# Fitting a minibinder to a FLYWCH-type domain-containing protein

A surface that mixes hydrophobic side chains with charged ones poses a chemical problem: a binder must cover the former without stranding the latter away from water or a polar partner. The largely helical site on this target, a FLYWCH-type domain-containing protein from Polyphaga, is such a surface. The structures and effects on binding described here all come from computation, not from experiment.

Target sequence: MRSSMSRWKKQARLTDAPTDIKAEDLVQAIKRKQDMPRYIVDGFVFHVNITKGNPPMIYLRCMEYKRLGCHARAAMPATGTIQDIKVLKPHNHPPDYAAEEKIVFVRELKTVALKNPNVPIRTIYTTLSEVYPNAARELPFERIRYKMTRWKRSQD

Starting minibinder, 68 residues: MLALISVLQTMDSDQVQRANEKIKKNPSKENLEEAKRAVQSFAAAVSGPDAFNARKALKLIDAELAKQ

Predicted starting complex, target first:
């Protein structure tokens, strides 16, 4: 209920934090921001900005807001589905039709590396690159190698 | 088979994880079909990147079933 899911979503989401938050809980919350839910519409990636209103609406901001200065916004009903997303402001960059595959590829590289500490990171990369060839082409092993090494070390 | 096991490990579903453990021990037709049903149920409940992942897993399961 977390959450759930879902609840999502969550929504970071989904829960009020206790007022007596410990420092290590704050560090964990900061790390979890990197795993916040993402919504993909026609090759554009959004993340949740805020949920508010009556009835409640989820407001989305383009992931490229800081990097490219993209002011694209979208909204959907909190009870709706991805088909209910309405783009409110246009993007200032072209779509990336490999964006969904890249997001999945990186998430799976991390998950499999964390769950299989005795498997070399190159083996994990080559195995998953066969499943996600478009993502692997844009993210060669050498660009992700140090991040995968750090993920495995965090298990120690 | 390693690719399938790896992709299934990434799904947040108890049903999928139970099926994946059976495949690790014995990749029989029955266990692969159980995994297919589990992934189909997961896919119906999710969207976005999780649904994309589920579609890839279904293709991998079908490829393994075709080897039977």
């Amino acid at each position: 209920m977390r959450s759930s899911m879902s609840r999502w979503k969550k929504q970071a989401r989904l829960t009020d934090a206790p007022t007596d938050i410990k420092a290590e809980d704050l560090v964990q919350a900061i790390k979890r921001k990197q795993d916040m839910p993402r919504y993909i519409v026609d090759g554009f990636v959004f993340h949740v900005n805020i949920t508010k209103g009556n009835p409640p609406m989820i407001y989305l901001r383009c992931m490229e807001y800081k990097r490219l200065g993209c002011h694209a916004r979208a909204a959907m009903p909190a009870t709706g589905t991805i088909q209910d997303i309405k783009v409110l402001k246009p993007h200032n960059h072209p779509p990336d039709y490999a964006a969904e595959e890249k997001i999945v590829f990186v998430r799976e590289l991390k998950t499999v590396a964390l769950k299989n500490p005795n498997v070399p990171i190159r083996t994990i990369y080559t195995t998953l690159s066969e499943v996600y060839p478009n993502a692997a082409r844009e993210l060669p092993f050498e660009r992700i190698r140090y991040k995968m090494t750090r993920w495995k070390r965090s298990q120690d | 088979m390693l690719a399938l096991i790896s992709v299934l490990q990434t799904m947040d579903s108890d049903q999928v994880q139970r099926a994946n453990e059976k495949i690790k021990k014995n990749p029989s037709k029955e266990n692969l079909e159980e995994a297919k049903r589990a992934v189909q149920s997961f896919a119906a409940a999710v969207s976005g990147p999780d649904a994309f992942n589920a579609r890839k897993a279904l293709k991998l399961i079908d490829a393994e079933l075709a080897k039977q």

Each mutant is built on the best design so far, called the template, and compared with it. The first template is the starting design, which cannot be reliably placed on the target.

## A43H and P49N

The mutant carrying A43H and P49N is predicted to bind less tightly than the template. It puts an imidazole in binder helix 3 and replaces a proline with an amide in helix 4. Neither design has a dependable binding mode, so contacts cannot explain the decline.

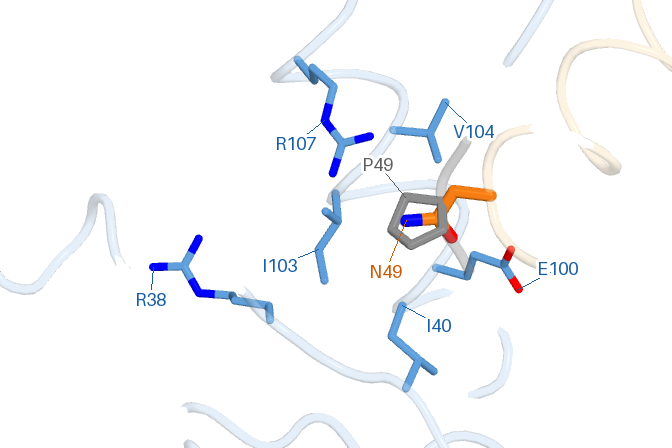
P49N beside target R38, E100, I103 and V104, with the old side chain gray, the new one orange and target residues blue. In every panel, a dashed line is a polar contact in that particular model; only those that persist from model to model count as bonds in the text.

## N53Y and K56Y

Predicted binding after N53Y and K56Y deteriorates. Bulky aromatic rings replace an amide and a positive charge in binder helix 4, but the binder's placement stays uncertain. Both mutations are dropped.

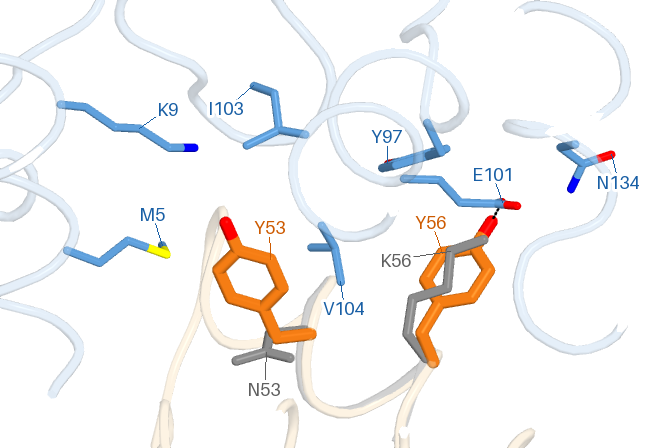
N53Y and K56Y near target Y97, E101, I103 and V104, with the old binder laid onto the new pose.

## T10Y and N53E

Scoring of T10Y with N53E places the mutant below the template in predicted binding. A ring in binder helix 1 and an acid in helix 4 leave the interface unresolved, and their effects cannot be separated.

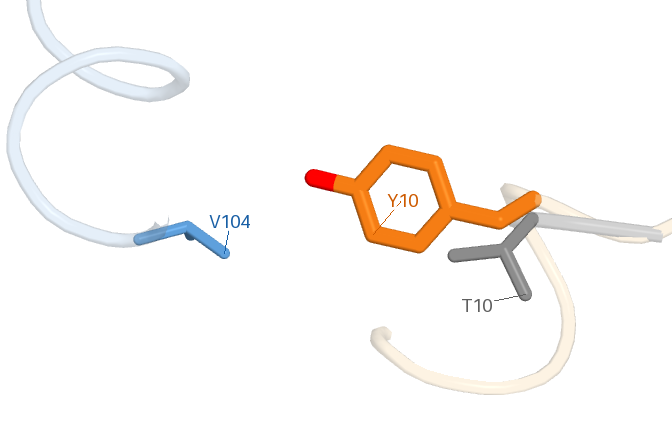
T10Y near target V104, with the old binder laid onto the new pose.

## P49N

With P49N alone, the modelled grip on the target loosens. Removing proline frees the backbone in binder helix 4, but there are no trustworthy contacts to link this to the loss. The starting design remains the template.

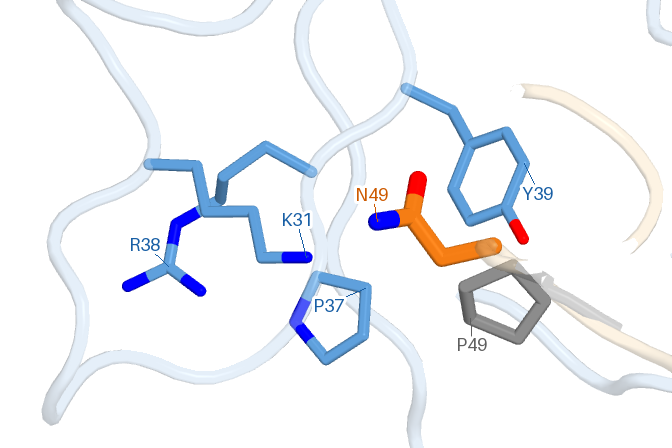
P49N near target K31, P37, R38 and Y39, with the old binder laid onto the new pose.

## G48N

Taken alone, G48N is predicted to make the binder hold more tightly than the template, and it is carried forward. The complex now has a well-defined arrangement, with N48 in binder helix 4 just grazing target I82 and E100. Such light contact explains little; replacing a flexible glycine may help settle the local backbone.

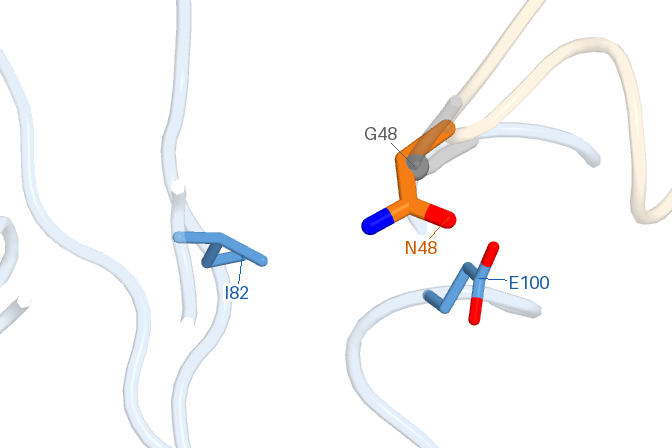
G48N beside target I82 and E100.

## S6F

Computed binding after S6F improves greatly. The serine in binder helix 1 rests against target V112, whereas phenylalanine also reaches I124, T127 and L128. A broad nonpolar ring probably shields this mostly hydrophobic patch from water as a small hydroxyl cannot. Elsewhere, binder N48 now presses against target E100 and hydrogen-bonds to it. This mutant becomes the template.

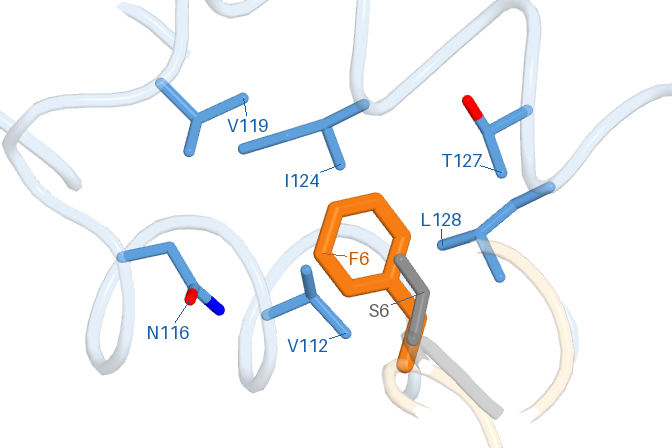
S6F among target V112, I124, T127 and L128.

## F6I

The calculation places F6I far below the template. The ring's contacts with target V112, I124, T127 and L128 give way to a complex with no reliable geometry. Isoleucine is hydrophobic too, so the loss suggests that reach and shape matter here. Binder F6 stays.

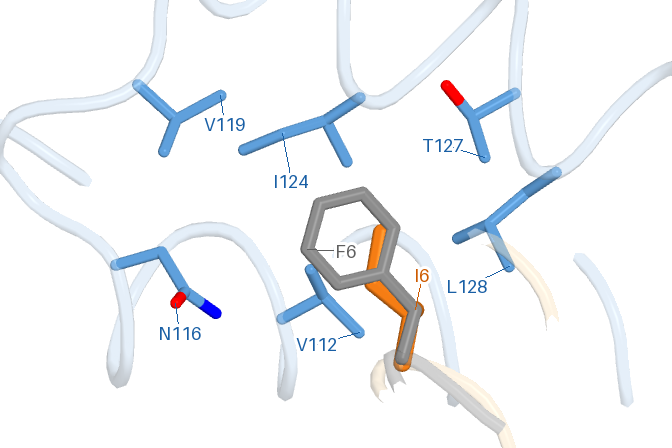
F6I near target V112, I124, T127 and L128, with the mutant laid onto the earlier design's pose.

## F52H

The predicted grip of the F52H mutant neither tightens nor loosens appreciably. In binder helix 4, F52 lies against target E100, E101, V104 and Y132. Histidine keeps only V104, and binder N48 loses its packing against target E100. A smaller, more polar ring apparently suffices, though the contacts do not show why. The template is unchanged.

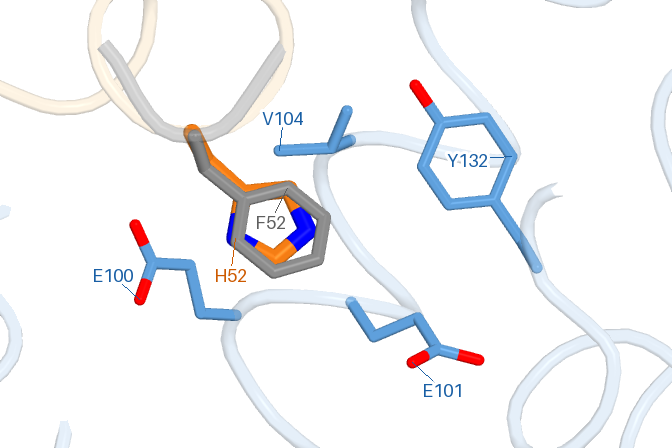
F52H beside target E100, E101, V104 and Y132.

## L2R and N48G

Taken together, L2R and N48G are expected to leave binding about as tight as the template's. In binder helix 1, arginine leans on target T127 as leucine does, plausibly through its aliphatic stem. Glycine gives up the hydrogen bond and packing with target E100, keeping only a faint touch. Binder N48 may be dispensable once F6 is present, or arginine may offset its loss. Neither mutation is kept.

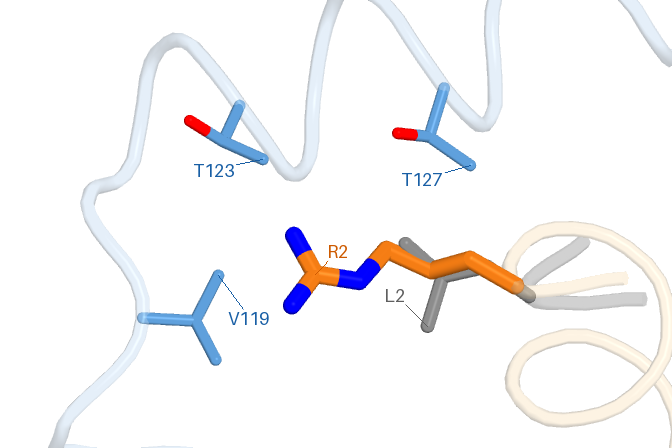
L2R near target V119, T123 and T127.

## V7A and F52N

Modelled binding after V7A and F52N deteriorates sharply, and the binder no longer has a definite seat. In the template, binder V7 covers target V131, while binder F52 spans target E100, E101, V104 and Y132. Stripping nonpolar surface from helices 1 and 4 together is a likely cause, but neither mutation can be blamed separately.

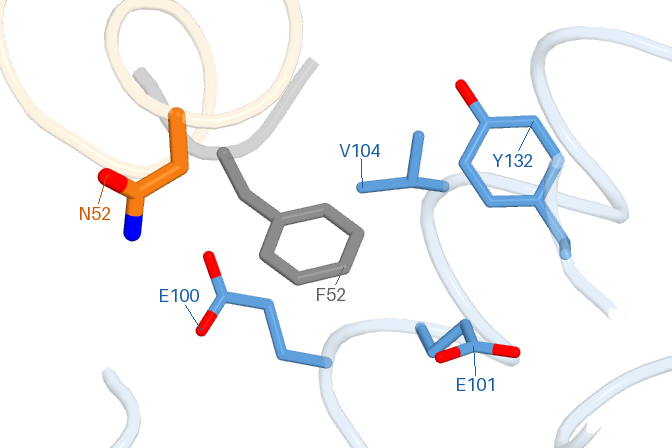
F52N beside target E100, E101, V104 and Y132.

## A3V

Scoring puts A3V below the template in predicted binding. Alanine in binder helix 1 only brushes target T127 and V131; valine sits firmly against both, and binder Q9 gains packing with target K115. However, binder V7 loses its packing with target V131, as does binder N48 with target E100. The added bulk may displace more useful contacts than it creates.

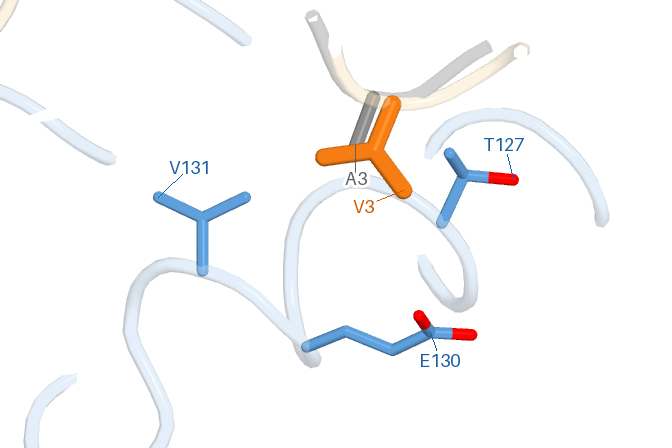
A3V beside target T127, E130 and V131.

## P49N and N53S

With P49N and N53S, the computed grip tightens, and both helix 4 mutations join the template. Binder P49 rests on target I103, whereas asparagine skims R38, I40, E100, V104 and R107. Serine keeps binder N53's hydrogen bond to target E108 but gives up the bond to Y132 and the contact with V104.

Binder N48 also loses its bond and packing with target E100, and binder K56 its bond to the backbone of target V131. These losses do not explain a gain. P49N alone fares worse in the starting design, but the background differs here, so serine cannot simply take the credit.

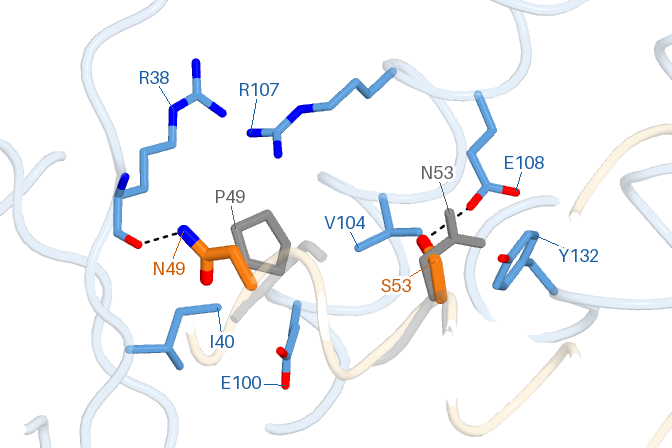
P49N and N53S among target R38, E100, V104, R107, E108 and Y132.

## L2N

On its own, L2N gives a mutant predicted to bind about as tightly as the template. Leucine's close contact with target T127 fades to a glancing one, which suggests that this helix 1 contact contributes little. The template keeps leucine.

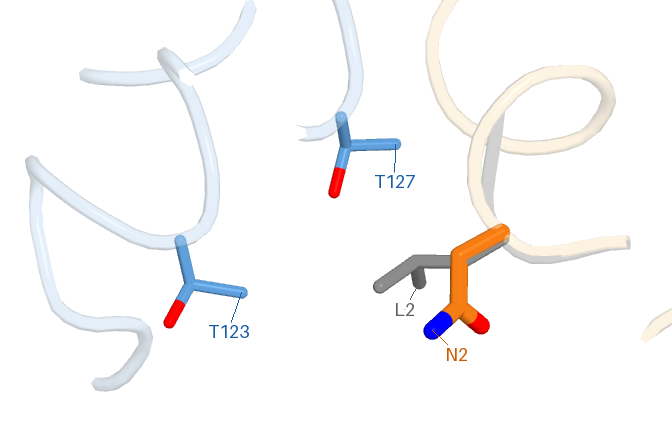
L2N near target T123 and T127.

## A3I and A45M

Predicted binding after A3I and A45M deteriorates greatly. Where binder A3 lightly meets target T127 and V131, isoleucine pushes against T127 and E130, and the binder shifts. Position 45, in binder helix 3, makes no lasting target contact before or after. Crowding at position 3 would agree with A3V, although an indirect effect of methionine remains possible.

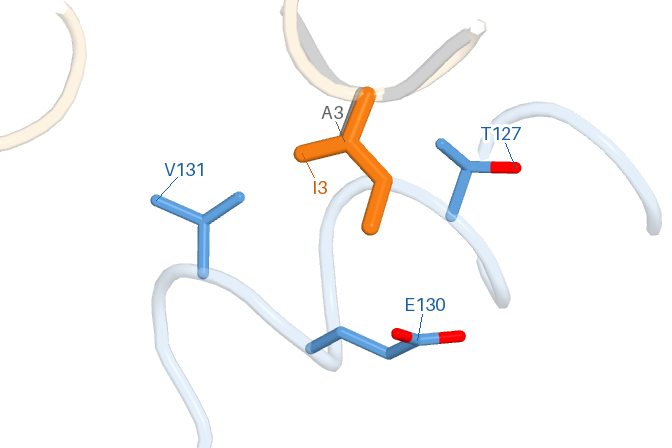
A3I near target T127, E130 and V131, with the old binder laid onto the new pose.

## F6I in the N49 and S53 background

The calculation places F6I below the current template. This time the complex stays well defined: isoleucine retains target V112, T127 and L128 but misses I124, and binder T10 loses its hydrogen bond to target E108. The shorter, branched side chain seems to fill the patch less well than the ring.

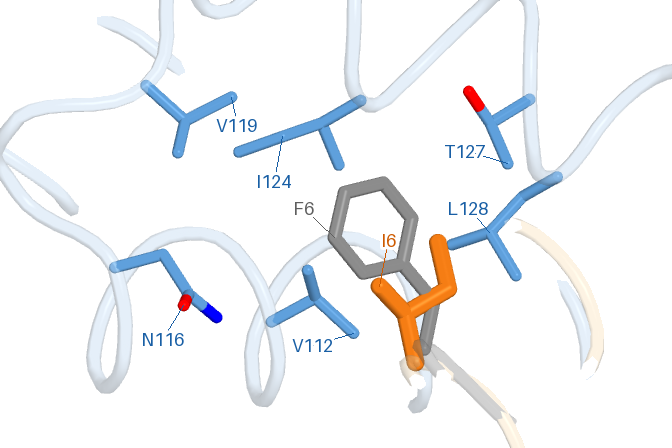
F6I among target V112, I124, T127 and L128.

## S47I and F52R

The modelled grip loosens with S47I and F52R. Binder position 47, in a loop, has no persistent target contact either way. Arginine trades the ring's packing against target E100, E101, V104 and Y132 for a salt bridge to E100. The binder moves, its K56 regaining the bond to the backbone of target V131 and its T10 losing the bond to target E108. An ion pair may not repay the lost packing, though the loop mutation could contribute. Neither is kept.

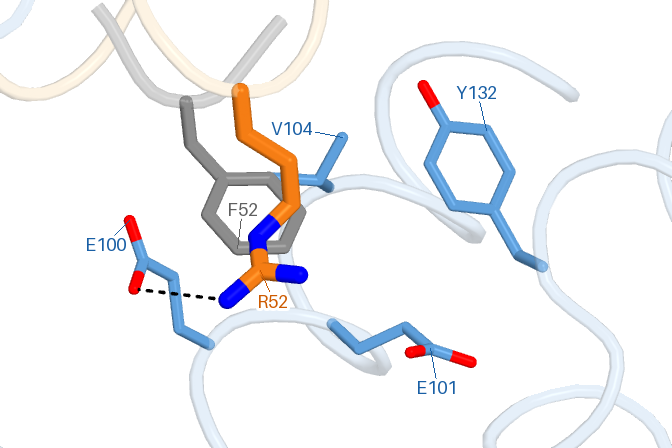
F52R beside target E100, E101, V104 and Y132.

## What this target wants from a binder

The best design carries S6F, G48N, P49N and N53S. It has a confidently modelled interface and is predicted to bind far better than the start.

Final sequence: MLALIFVLQTMDSDQVQRANEKIKKNPSKENLEEAKRAVQSFAAAVSNNDAFSARKALKLIDAELAKQ

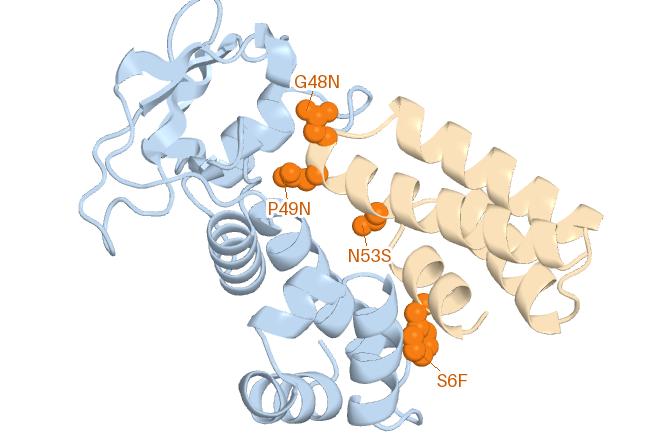
The whole final complex, with the target pale blue, the binder pale orange and side chains that differ from the start as orange spheres.

The predictions favor nonpolar coverage from binder helices 1 and 4. The clearest preference is phenylalanine at binder position 6, against target V112, I124, T127 and L128. Binder V7 covers target V131, and binder K56 lies along target V131 and Y132. A ring at binder position 52 appears to suit the surface around target V104, with histidine comparable to phenylalanine.

Polar side chains complete the modelled interface: binder T10 and S53 hydrogen-bond to target E108, and binder Q9 bonds to target N116 and makes a backbone hydrogen bond with target K115. On the binder, N49 and S53 are supported only as a pair, N48 helps in the starting background, and position 2 tolerates polar replacements.

The predictions favor keeping binder position 3 small and avoiding isoleucine at 6. Less certainly, since the evidence comes from double mutants, they also argue against shrinking V7 or exchanging the ring at 52 for asparagine or arginine.